Designing a minibinder for a Deinococcus DinB-like protein

The binder covers a mixed surface on its target, a DinB-like domain-containing protein from Deinococcus, where helices bearing histidines, tyrosines and charged residues meet several loops.

Target sequence: MRMQATPPEATEFPPHYARYVALVGTDDLLAALTGGPDALEALLAGGPPTLGDVSYAPGKWTVKQVLGHLCDSERVFAYRLMRAARGDGTPLPGYDDEAWAAAWDVSGLSVPELLGEFRAVRTASVQLVRHLNGAAWDRTVTANGGVFTVRALAYLIAGHERHHRALLRERYLPG

Starting binder, 78 residues: QRSEEDEEEDEAAIRRLRRIMRAGGSREQIRQRLRQLLRDVQGDAEQPVELPFYGDLEEPEEIEEYVAYQILEWRRQQ

Folding the sequences together gives this model.
Amino acid sequence: MRMQATPPEATEFPPHYARYVALVGTDDLLAALTGGPDALEALLAGGPPTLGDVSYAPGKWTVKQVLGHLCDSERVFAYRLMRAARGDGTPLPGYDDEAWAAAWDVSGLSVPELLGEFRAVRTASVQLVRHLNGAAWDRTVTANGGVFTVRALAYLIAGHERHHRALLRERYLPG
Amino acid sequence: QRSEEDEEEDEAAIRRLRRIMRAGGSREQIRQRLRQLLRDVQGDAEQPVELPFYGDLEEPEEIEEYVAYQILEWRRQQ
């Protein structure tokens, strides 16, 4: 029997992740996860054809780099979630998101190509979450020095994209 | 049970964190100093904590809170 998720309690994740959990709030988690790619695509379709190469200030990521970061980070979050869900308590490393964004030269890819990659990543995340056993939701993992439940990681996957979608809307798109 | 020495070390690390944040500088300069503080606190830790800065921690108070959490949680686990 699968149980519908409820928002994590504040003790289920390190405090600074509260911003991502809050962006999901009381929304249906599977609907939030499933709807993310369409919402992101709709947002970017409203911008100019050259939007992918835009940065809002010197030293900030381009739109393409933000999309690549969403792909990379979700793979990391989903891996952490899977390890926790399987009862594997091995402490997991952090990652340097700026170094990873610099290492992946996305400039030769199109925005549709990167959106397609994000959609594939999110499709896998949706299935991972959809198929969780009821007992798995409370299991934990230590990642980058912080302790997370499976529930918290599922909310982070949804909320992290919503955070960057808001950033794209507010800082990268014409006002 | 936490000792006086543990509390003094916690406070010293937090004071150093506050000095870094108040001294300011470029985003990269602050990031470099915070990474060094974490390394000094963690010593030869196998999995040192990473600092995700892009888009996630924009305000100085958010950065300070995150780093303080990482220092104190690591020390608690000792």

All structures and effects described here are computed predictions that no experiment has verified. Each candidate carries swaps in the binder and is made from the running best, initially the starting design.

1. R27H/E50Q/E62W replaces an arginine near target Lys60, a loop glutamate against target Gly94 and Tyr95, and a helix 3 glutamate paired with target Arg19. Relative to the running best, the predicted association weakens. No reliable pose emerges, though losing the Arg19 salt bridge may contribute.

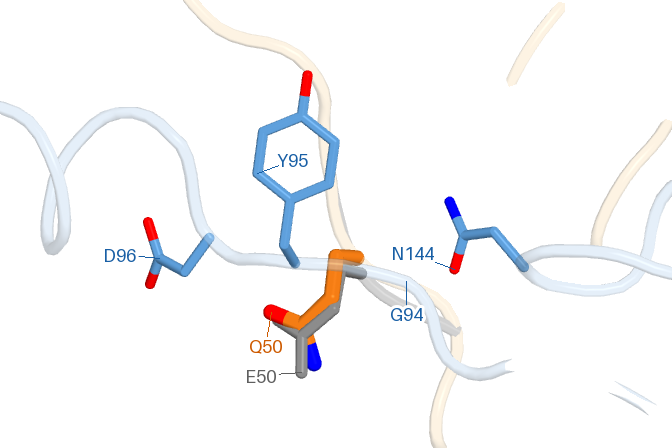
E50Q beside target Gly94, Tyr95, Asp96 and Asn144, with the old side chain gray, the new one orange and target residues blue. Each close-up shows one of several predicted models, with close polar atoms joined by dashes; the text follows the consensus of the predictions, so the two can differ.

2. R27Y/R35L changes two helix 2 arginines, the first near target Lys60 and the second salt-bridged to target Asp96. The modelled interaction suffers badly. The binder's placement is uncertain, but leucine cannot supply the charge that pairs with Asp96.

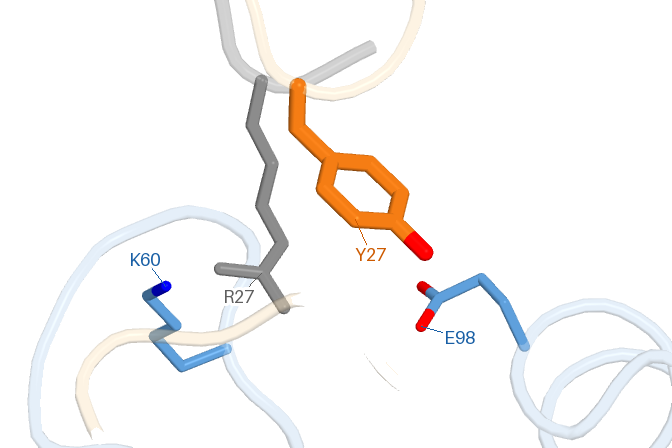
R27Y with target Lys60 and Glu98.

3. Y54V/E62Q alters a loop tyrosine grazing target Asp97, Glu98 and His164, and the partner of target Arg19. The mutant should bind less avidly than the running best, by prediction. Without a dependable pose, the lost ring and the lost charge are both possible causes.

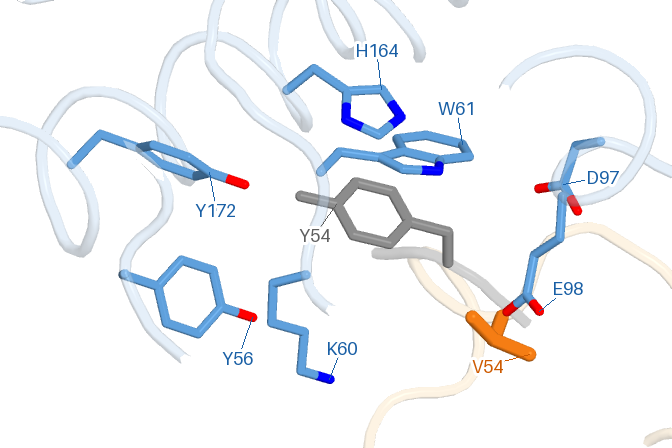
Y54V laid onto the earlier design's pose, near target Trp61, Asp97, Glu98 and His164.

4. E28N/L57Q/E62Q replaces a glutamate near target Glu98, a leucine brushing target Arg19, and the glutamate paired with that arginine. The prediction is impaired binding. The complex is poorly defined, but every swap of binder Glu62 so far accompanies a setback, suggesting that its salt bridge helps.

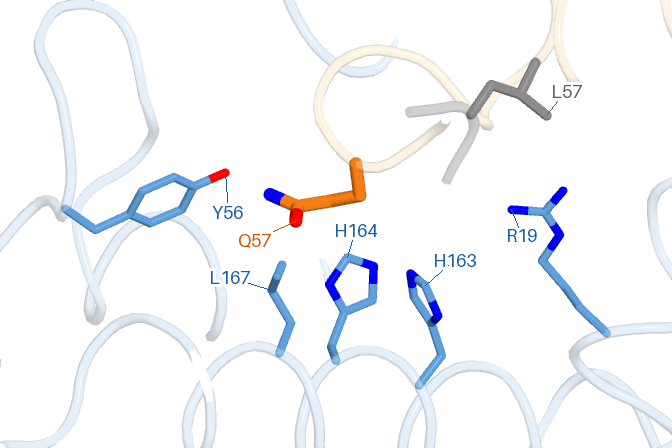
L57Q laid onto the earlier design's pose, near target Arg19, His163 and Leu167.

5. D56N/Y69E changes a loop aspartate hydrogen-bonded to target Tyr20 and a helix 3 tyrosine resting on target Pro14 and Pro15. The pair greatly impairs predicted binding. No clear arrangement results, though glutamate is plausibly a poor substitute for a ring against nonpolar prolines.

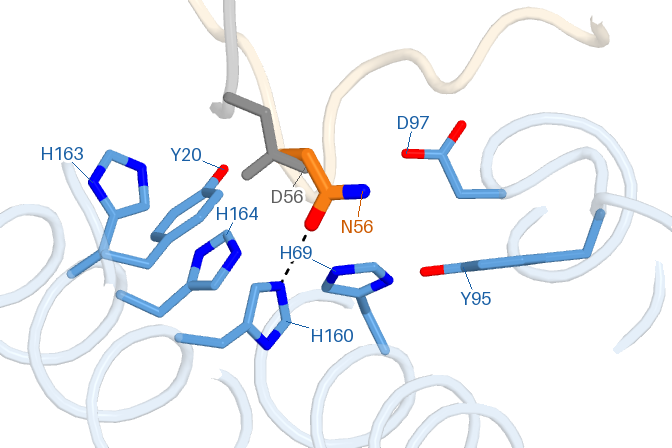
D56N among target Tyr20, His69, Asp97, His160 and His164.

6. R31K/P48L/G55F alters an arginine bridging target Asp96 and Glu98, a proline skimming target Asn144, and a glycine just reaching target His164 and Leu167. The computed association is weaker than the running best's. The pose is unresolved; lysine may bridge the acids less well, or phenylalanine may crowd the loop.

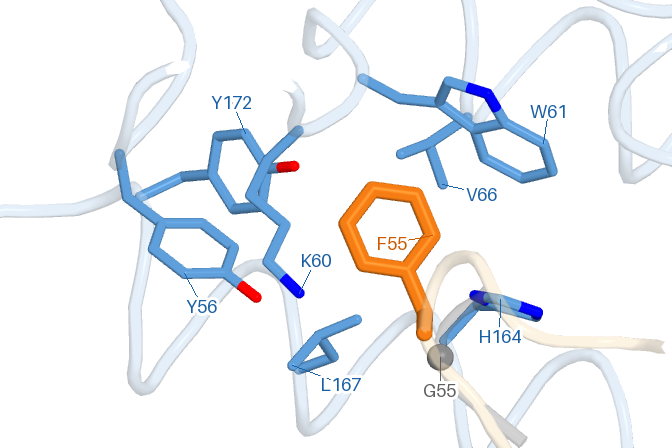
G55F with target Trp61, His164 and Leu167.

7. E28A/P52E replaces a helix 2 glutamate near the like-charged target Glu98 and a loop proline in faint contact with target Asp97. The predicted interaction benefits greatly, and this candidate becomes the running best. Binder Glu52 forms a salt bridge with target Arg80, hydrogen-bonds to target Tyr17 and Asn144, and pairs backbones with target Tyr95. Binder Phe53 settles against target His16 and Tyr20, while binder Ala28 makes no lasting contact. Glutamate offers a charge and a backbone NH that proline lacks, which probably anchors the loop, although reduced repulsion at position 28 may also help.

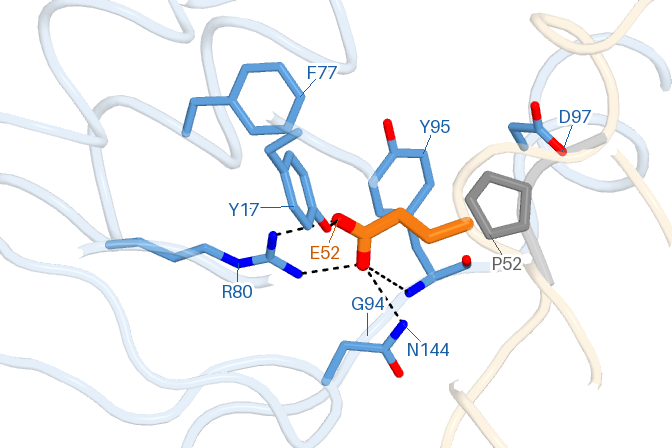
P52E with target Tyr17, Arg80, Tyr95 and Asn144.

8. E52W/Y54A removes that glutamate and the tyrosine now lying against target Glu98. The mutant is expected to bind far less avidly than the running best. Binder Trp52 contacts target Tyr17, Phe77, Tyr95 and His160, and binder Ala54 meets target Trp61. Nonpolar packing apparently cannot make up for the lost polar network and tyrosine ring.

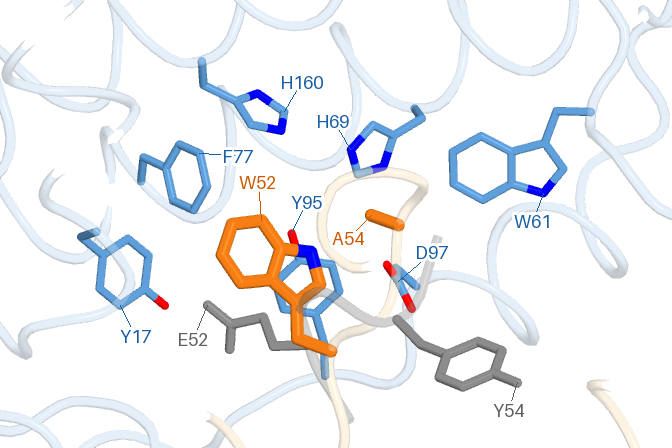
E52W/Y54A with target Tyr17, Trp61, Phe77, Tyr95 and His160.

9. E50N/E52M/Y54F changes loop residues touching target Gly94, Arg80 and Glu98, respectively. Modelling indicates severely impaired binding. Binder Asn50 and Phe54 largely preserve their predecessors' contacts, whereas binder Met52 lies against target Phe77, Arg80 and Tyr95 without polar bonds. That makes position 52 the likeliest cause.

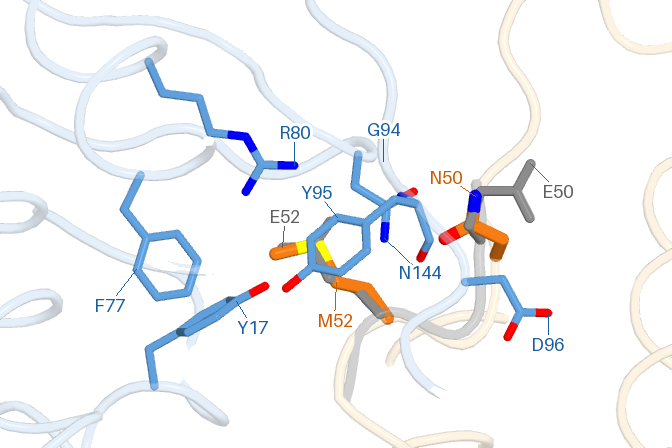
E50N/E52M with target Phe77, Arg80, Gly94 and Tyr95.

10. E52D/F53G/E73D shortens the partner of target Arg80, removes a ring nestled against target His16, Tyr17, Tyr20 and Phe77, and trims a glutamate grazing target Gly145. Together the swaps impair predicted binding. Binder Asp52 keeps the salt bridge and Asp73 remains peripheral, but Gly53 gives up the aromatic packing, which probably explains the decline.

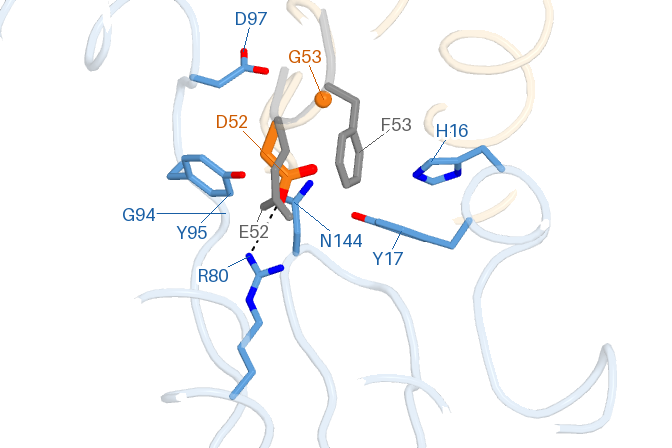
E52D/F53G with target His16, Tyr17, Arg80 and Tyr95.

11. E52Y/Y66M/Y69F replaces the same loop glutamate and two helix 3 tyrosines, which cover target His16, Pro14 and Pro15. Relative to the running best, the modelled association weakens sharply. Binder Met66 and Phe69 retain that packing, but Tyr52 engages only target Asn144. Loss of the glutamate's network again seems responsible.

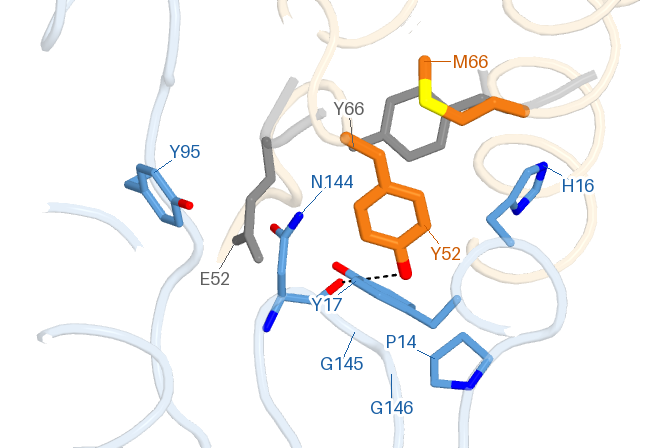
E52Y/Y66M with target Pro14, His16, Tyr95 and Asn144.

12. Y54K/D56M changes the tyrosine on target Glu98 and an aspartate hydrogen-bonded to target Tyr20, His69, His160 and His164. The predicted interaction suffers. Binder Lys54 moves among the target's aromatics and histidines, close to target Arg80, while binder Met56 rests on target Arg19, Tyr20 and His163. Charge repulsion and the aspartate's lost hydrogen bonds are both plausible costs.

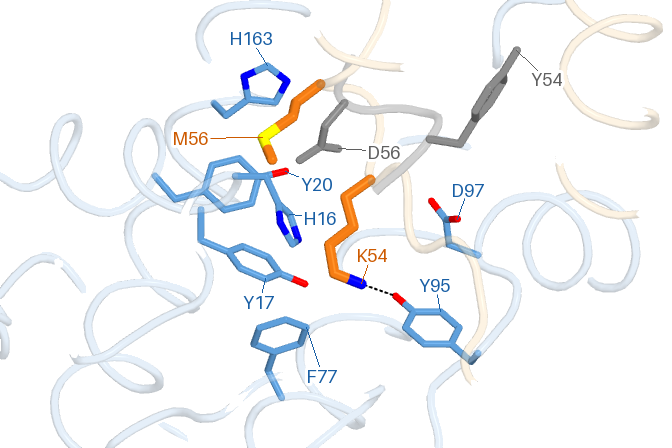
Y54K/D56M with the old binder laid onto the new pose, near target Tyr17, Tyr20, Phe77 and His163.

13. V49F/Y54D/L57R alters loop residues lying against target Asn144, Glu98 and His16, respectively. The mutant is predicted to bind less avidly than the running best. Binder Phe49 stays on Asn144, Asp54 hydrogen-bonds to target Tyr20 and the histidine cluster, and binder Phe53 loses some packing. Like charges may offset the new bonds, since the aspartate approaches target Asp97 and the arginine approaches target Arg19.

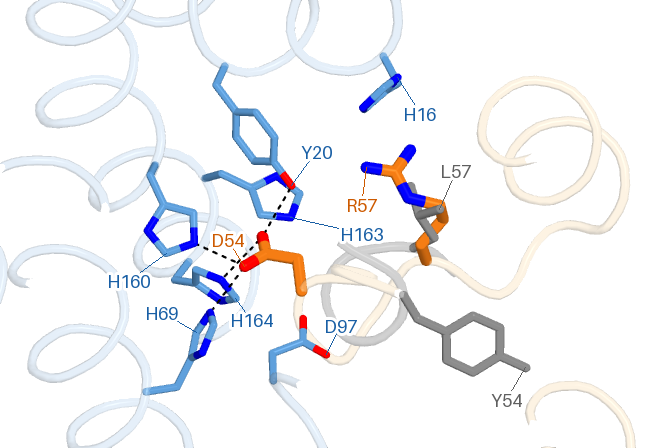
Y54D/L57R with the old binder laid onto the new pose, near target Tyr20, His69, Asp97 and His160.

14. E52D/F53L/Q70N changes the partner of target Arg80, the ring on the target's aromatic patch, and a glutamine skimming target Asn144. The computed binding is essentially unaltered, so the running best stays. Binder Asp52 lacks the salt bridge but keeps hydrogen bonds to target Tyr17, Tyr95 and Asn144. Binder Leu53 covers target Tyr17 and Tyr20, and binder Asn70 has no persistent partner. A shorter acid and an aliphatic neighbor appear adequate here.

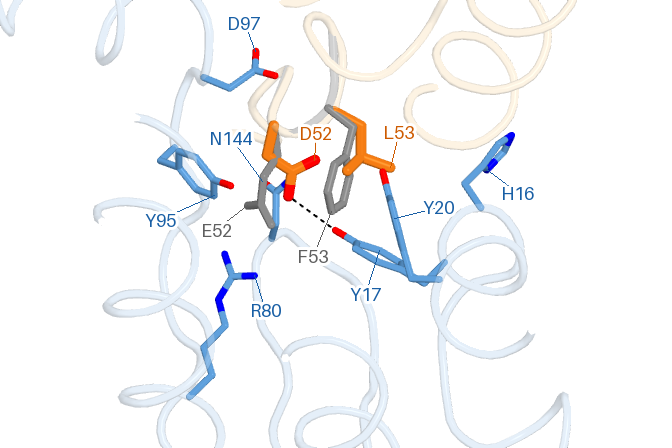
E52D/F53L with target Tyr17, Tyr20, Tyr95 and Asn144.

15. A23G/E52D/Y54A replaces a helix 1 alanine without stable target contacts, the glutamate at target Arg80, and the tyrosine on target Glu98. This combination impairs modelled binding. Binder Gly23 remains unengaged and Asp52 holds the salt bridge, while Ala54 keeps only a backbone bond to target Asp97. Since candidate 14 tolerates Asp52, the missing ring is a likely cause, though glycine may also destabilize the helix.

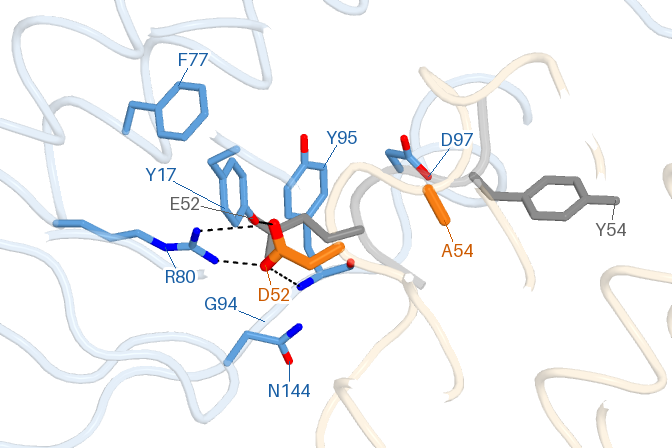
E52D/Y54A with target Arg80, Tyr95, Asp97 and Asn144.

16. R35K/F53M/D56Q changes the arginine paired with target Asp96, the ring on the aromatic patch, and the aspartate held by the histidines beside target Asp97. The predicted association strengthens, making this the running best. Binder Lys35 keeps the salt bridge, and Met53 covers target His16, Tyr17 and Tyr20. Binder Gln56 hydrogen-bonds to target Tyr20, His69, Asp97 and His160 and touches target Trp61. Turning repulsion from Asp97 into a hydrogen bond probably helps, although no candidate isolates that swap.

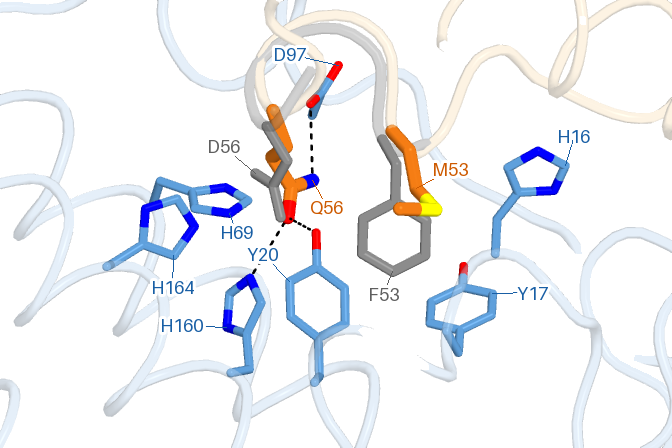
F53M/D56Q with target His16, Tyr17, Tyr20, His69, Asp97 and His160.

The best design overall is candidate 16, which carries E28A/R35K/P52E/F53M/D56Q. It has a confidently modelled interface and is predicted to bind far better than the start.

Final sequence: QRSEEDEEEDEAAIRRLRRIMRAGGSRAQIRQRLKQLLRDVQGDAEQPVELEMYGQLEEPEEIEEYVAYQILEWRRQQ

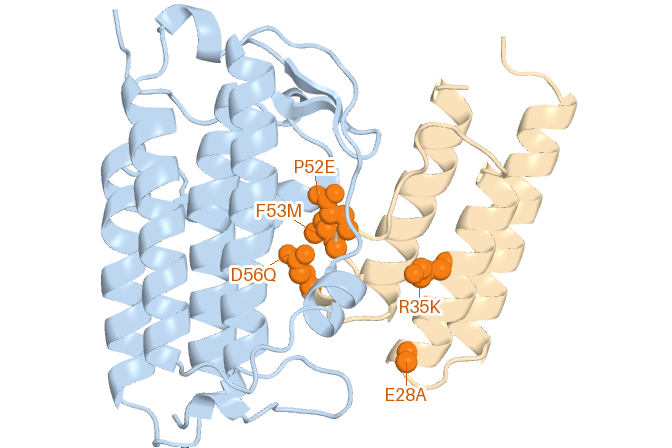
The whole final complex, with the target pale blue, the binder pale orange and side chains that differ from the start as orange spheres.

The predictions favor an interface centered on the binder's loop, though swaps always come in groups and individual preferences are inferred. Position 52 suits an acid that bonds into the target site around Tyr17, Arg80 and Tyr95. Position 53 suits a hydrophobic side chain, such as methionine, phenylalanine or leucine, against target Tyr17 and Tyr20. Position 54 fares best as tyrosine on target Glu98, and position 56 as glutamine, which can reach both the target's histidines and Asp97.

Around the loop, the favored binder keeps positive charges at 31 and 35 facing target Asp96, glutamate at 62 facing target Arg19, and tyrosines at 66 and 69 over target Pro15 and His16. The predictions argue against bulky uncharged residues at 52, stripping the side chain from 53 or 54, giving up the helical salt bridges, and adding like charges beside target Arg19, Arg80 or Asp97.